# Substitutions in a nanobody designed against a Shewanella DUF2384 protein

Our target was a DUF2384 domain-containing protein from Shewanella, possibly just one domain of it: MKNVNELDEHSLNVGLKTVLTILDKWGCASQDVAKLLLMPNYDSTRCYEAKGLSEAQIIRLSYILNIHTSLKCYFSNPDNVYGFMNMKNSNPPFYGKKPLDVLINGTEQEFEVVMNALDSLIIR

We started from this nanobody: QVQLVESGGGLVQPGGSLRLSCVDSRSGFGVRDKNWYRQAPGKERELVAALTRLGGTDYADSVKGRFTISRDNAKNTVYLQMRDLKPEDTAVYYCNLFLKPLGVRTPWGQGTQVTVSS

Both chains are numbered sequentially, without an antibody numbering scheme. Every structure and binding outcome here was predicted by computer, and none was measured.

The site was largely helical. From the nanobody's CDR1, R26 and R32 formed salt bridges with target E55, the G28 backbone hydrogen-bonded to target E108, and V31 lay against target S62, Y63 and M115. In CDR2, R53 hydrogen-bonded to target N66 and paired with target D119, which L54 also touched. CDR3 brought L99, P101, L102 and V104 to a mostly nonpolar stretch including target L12, I58, I59 and L65.

## G28K/R53Q/L54N

We begin with G28K/R53Q/L54N, classified as strongly affinity-reducing in the prediction. No reliable pose emerged. Glutamine could not reproduce R53's salt bridge to target D119, asparagine made position 54 polar, and lysine added bulk near target E108. Any of these might have mattered.

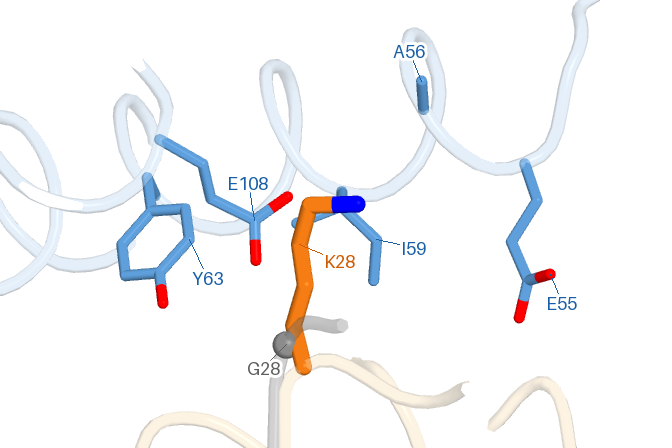
G28K laid onto the earlier pose near target E55, I59, Y63 and E108, with the old side chain gray, the new one orange and target residues blue, as in all close-ups. In every panel, a dashed line is a polar contact in that particular model; the text counts only contacts that most of the models share.

## L102I

Here we examined L102I, and predicted binding was essentially unaffected. Like leucine, isoleucine rested against target L12, S62 and L65, though it exchanged I58 for L61. The patch apparently accepted either shape, and we kept leucine.

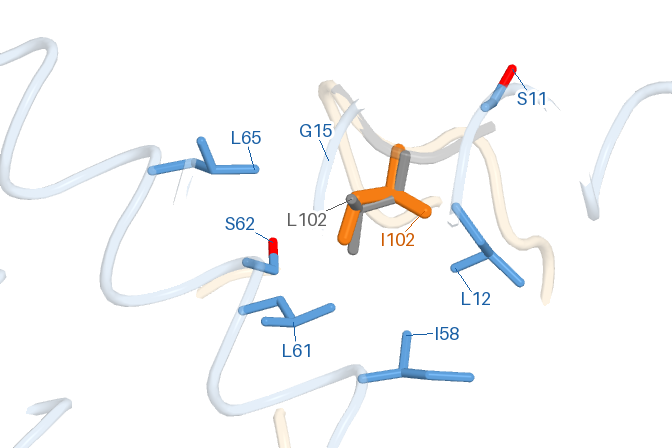
L102I beside target L12, I58, L61, S62 and L65.

## G28M

The G28M variant's predicted affinity probably sank below that of the best design so far. Methionine reached target Y63, F111, E112 and M115, and the backbone hydrogen bond moved from target E108 to E112. But the pose shifted: V31 left target S62 and Y63, and R32 lost target E55. Accommodating the long side chain may have cost more than the new contacts repaid.

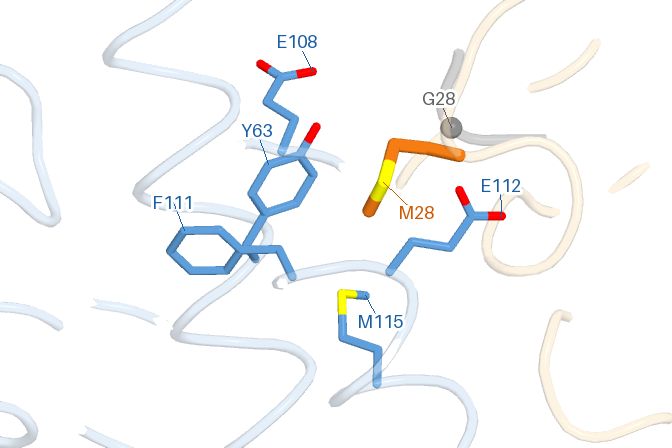
G28M near target Y63, F111, E112 and M115, with the old binder laid onto the new pose.

## R32L

We built R32L from the best design so far, still the starting one, and it was predicted to be the weaker binder. Leucine could not keep the salt bridge to target E55, and no dependable pose was found. A purely aliphatic side chain may have been a poor neighbor for that carboxylate.

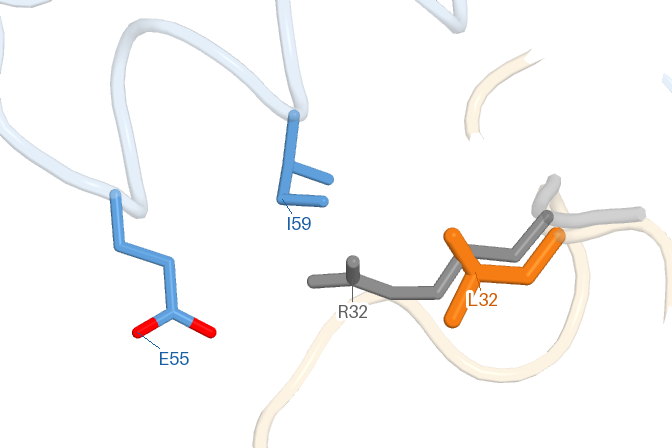
R32L beside target E55 and I59.

## L102S

For L102S, the computed classification was affinity-reducing. Serine kept target L12 but lost I58, S62 and L65. Small and polar, it presumably left this hydrophobic patch underfilled, and new contacts from V31 and P101 did not compensate.

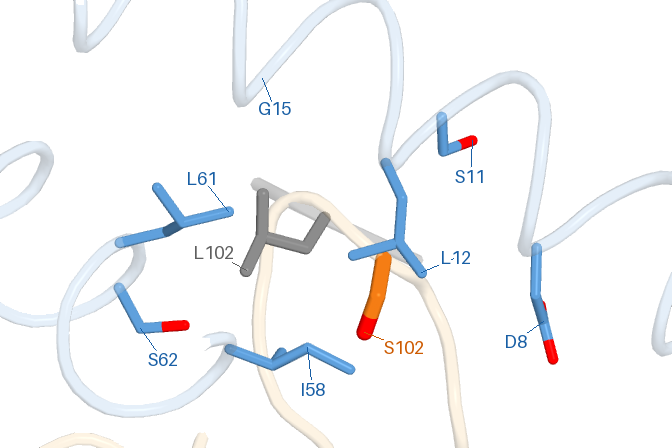
L102S near target L12, I58, L61 and S62.

## L102M

Next we examined L102M, which left modelled binding about the same. Flexible methionine kept target L12, S62 and L65, gave up I58, and reached S11, G15 and L61. Notice that touching more residues brought no clear benefit. Leucine stayed.

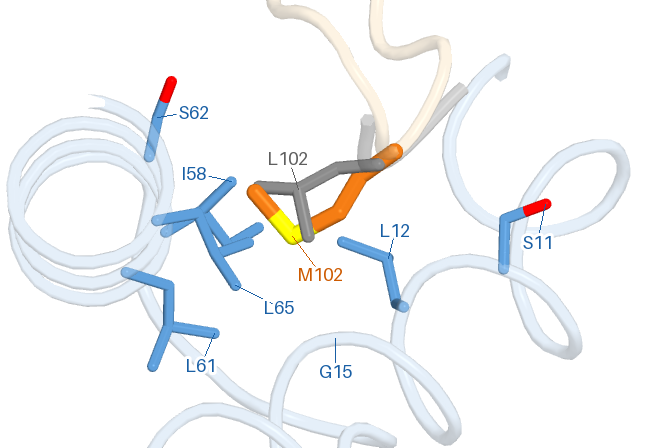
L102M among target S11, L12, G15, L61, S62 and L65.

## R105Q

With R105Q, predicted affinity probably stayed level with the best design so far. Neither side chain at this CDR3 position made steady contact with the target, which would explain why removing the charge mattered so little. We retained arginine.

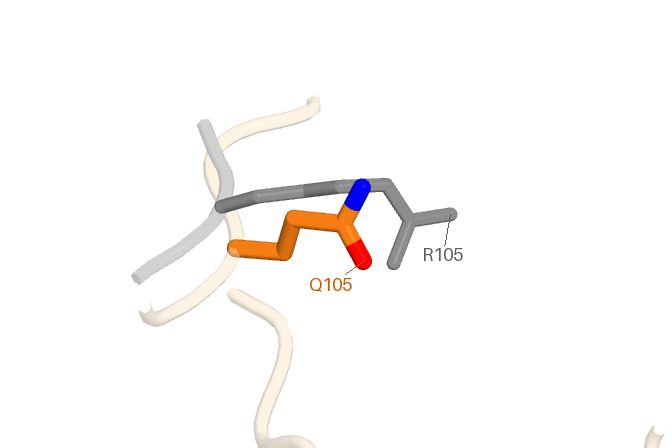
R105Q, with no target residue close enough to draw.

## G30L/V31I/R32L

The G30L/V31I/R32L variant, again built from the starting design, was expected to be much the weaker binder. It gave no trustworthy pose. R32L had already done poorly alone, and leucine might have crowded position 30, where glycine had only grazed target E112 and M115. We could not isolate the effect of V31I.

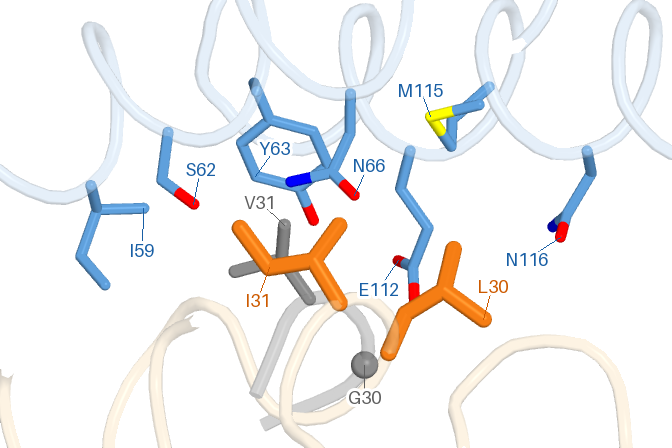
G30L and V31I near target S62, Y63, E112 and M115.

## G28H/L102Y/G103N

The prediction classed G28H/L102Y/G103N as affinity-reducing. Without a credible pose, we had only the old contacts to go on. Larger residues replaced the glycines near target E108 and D8, while tyrosine brought a ring and a hydroxyl to the patch around target L12 and L65. Crowding was plausible but unconfirmed.

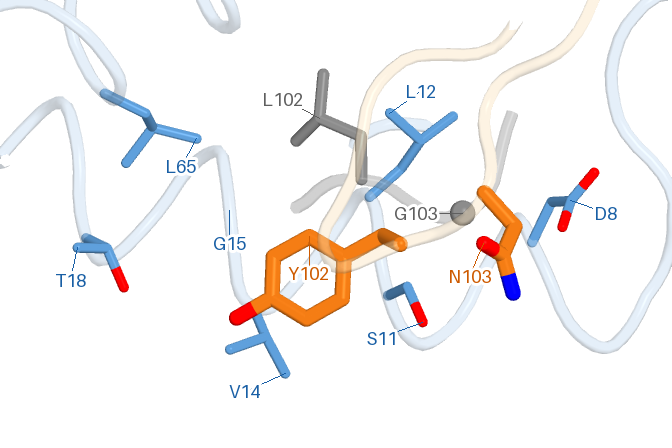
L102Y and G103N laid onto the earlier pose near target D8, L12, G15 and L65.

## V104L

When we examined V104L, predicted binding was largely unchanged. Valine had rested on target L12, whereas leucine only brushed target I58. That suggested a peripheral position, and we kept valine.

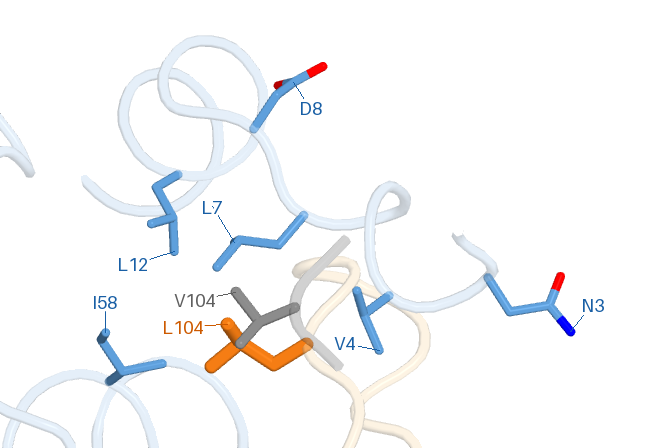
V104L near target L12 and I58.

## G28S/V31I/P101L

The predicted affinity of G28S/V31I/P101L probably rose above that of the best design so far. Position 28 traded its backbone hydrogen bond to target E108 for contact with target I59. I31 held valine's place against target S62, Y63 and M115, and L101 kept target L65 while adding N66. Nearby, L99 gained target S62 and L102 gained target L61.

These modest enlargements may have fitted both loops more snugly against the helix, though no single substitution could take the credit. We carried all three forward.

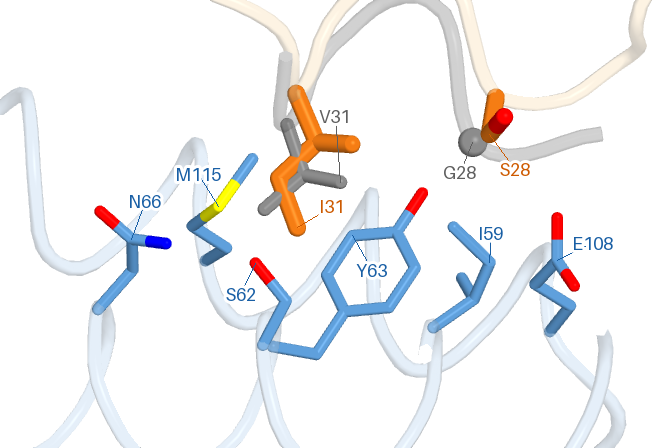
G28S and V31I near target I59, S62, Y63 and M115.

## G30Q/I31S/L54K

Built from that new best design, G30Q/I31S/L54K was predicted to be by far the weaker binder. Its pose was unresolved. Serine removed the nonpolar bulk facing target Y63 and M115, and glutamine enlarged position 30 beside target E112. Lysine at 54 might have paired with target D119, but any such benefit did not rescue the combination.

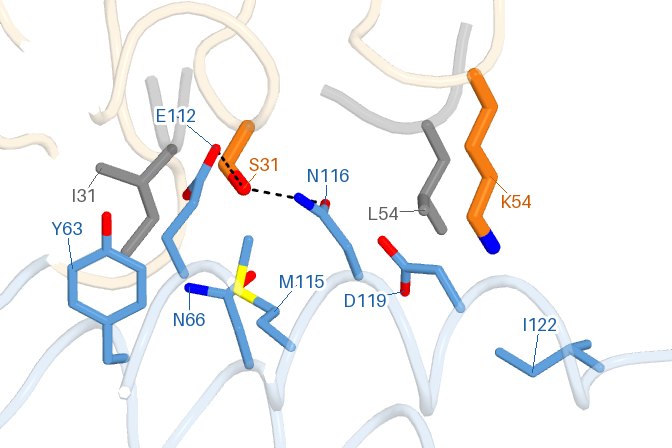
I31S and L54K near target Y63, M115, D119 and I122.

## I31T

On its own, I31T was classified as strongly affinity-reducing in the model. Threonine kept target M115 and hydrogen-bonded to E112, but left S62 and Y63. The pose shifted, with R32 swapping target E55 for E112, and S28 and L99 both losing target I59. Threonine is branched like valine and isoleucine, so I would infer that this position needed nonpolar character as well as shape.

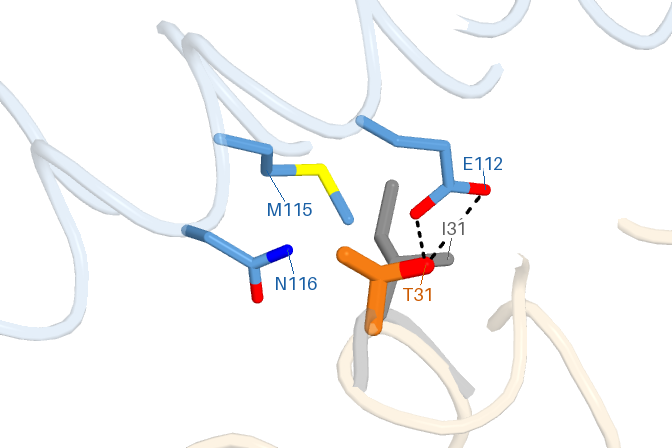
I31T near target E112, M115 and N116, with the old binder laid onto the new pose.

## L102F

We then examined L102F, and predicted binding was greatly diminished. Phenylalanine retained all of leucine's partners and added target S11 and G15. However, the pose moved, and L99 lost target S62 while L101 lost target N66. Flexible methionine had been tolerated here in the earlier design, so the rigid ring may have displaced the loop.

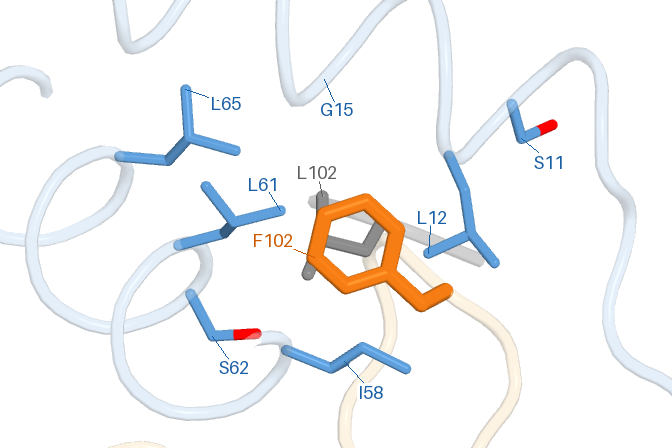
L102F among target S11, L12, G15, I58, L61, S62 and L65.

## R32Y

For R32Y, modelled affinity probably climbed above that of the best design so far. The salt bridge to target E55 disappeared, and tyrosine only skimmed target E55 and I59. Elsewhere, I31 gained target N66 and L99 lost target I59. These contacts did not readily explain the gain.

Recall that leucine had done poorly here in the starting design. Perhaps the position preferred a long side chain with a polar tip, though the backgrounds differed. We kept tyrosine.

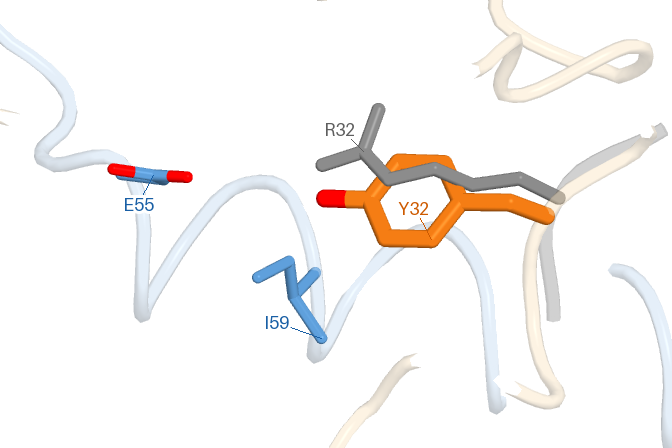
R32Y beside target E55 and I59.

## I31F/L99Q/L102I

We built I31F/L99Q/L102I from the design carrying Y32, and it was computed to be a far weaker binder. No convincing pose was obtained. L102I had been neutral earlier, so suspicion fell on the ring at 31, facing target Y63 and M115, or the polar glutamine at 99, beside target S62. This step could not separate them.

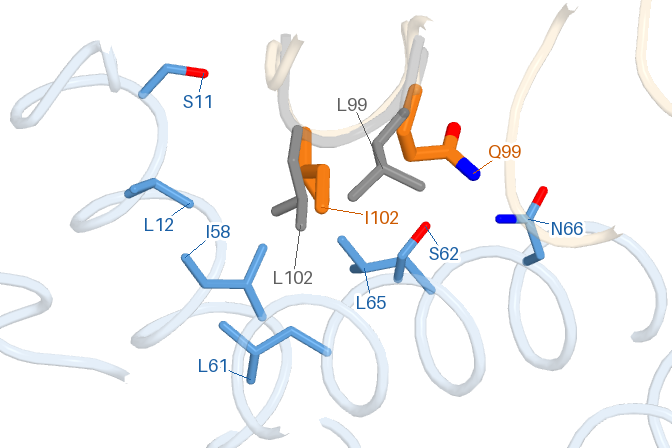
L99Q and L102I laid onto the earlier pose near target L12, I58, S62 and L65.

## The design with G28S/V31I/R32Y/P101L

The best design overall carried G28S/V31I/R32Y/P101L: QVQLVESGGGLVQPGGSLRLSCVDSRSSFGIYDKNWYRQAPGKERELVAALTRLGGTDYADSVKGRFTISRDNAKNTVYLQMRDLKPEDTAVYYCNLFLKLLGVRTPWGQGTQVTVSS

It was predicted to bind far better than the starting design, with moderate confidence in the modelled interface.

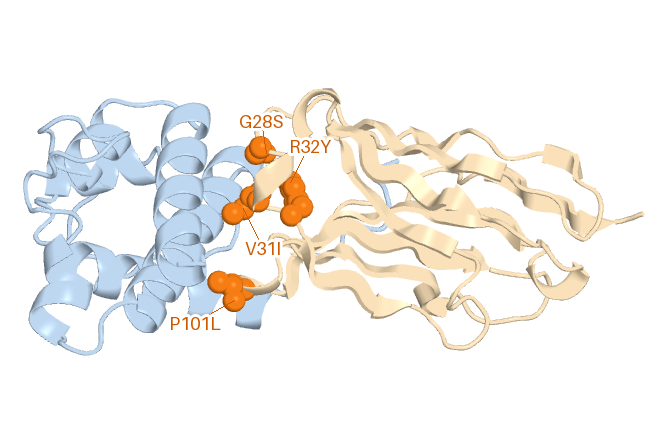
The final complex, with the target pale blue, the binder pale orange and side chains that differ from the start as orange spheres.

So what did this target want? The predictions favored medium-sized nonpolar side chains along its helical face. Binder position 31 needed one against target S62, Y63 and M115, with isoleucine in the best design. Position 102 suited leucine, isoleucine or methionine against target L12, S62 and L65. At both, the smaller polar residues we tried fared poorly, as did every variant with an aromatic ring there.

Around these, the predictions favored a small residue at 28 and leucine at 101, although S28 and L101 were tested only together with I31. Tyrosine was preferred at 32, even at the cost of a salt bridge. The best design retained R26 against target E55, R53 against target N66 and D119, and G30, L54 and L99, none of which was tested alone. Positions 104 and 105 tolerated the substitutions we tried.

Above all, the predictions argued against gaining contacts by displacing the loops: every variant with a clear shift in pose was expected to bind less well.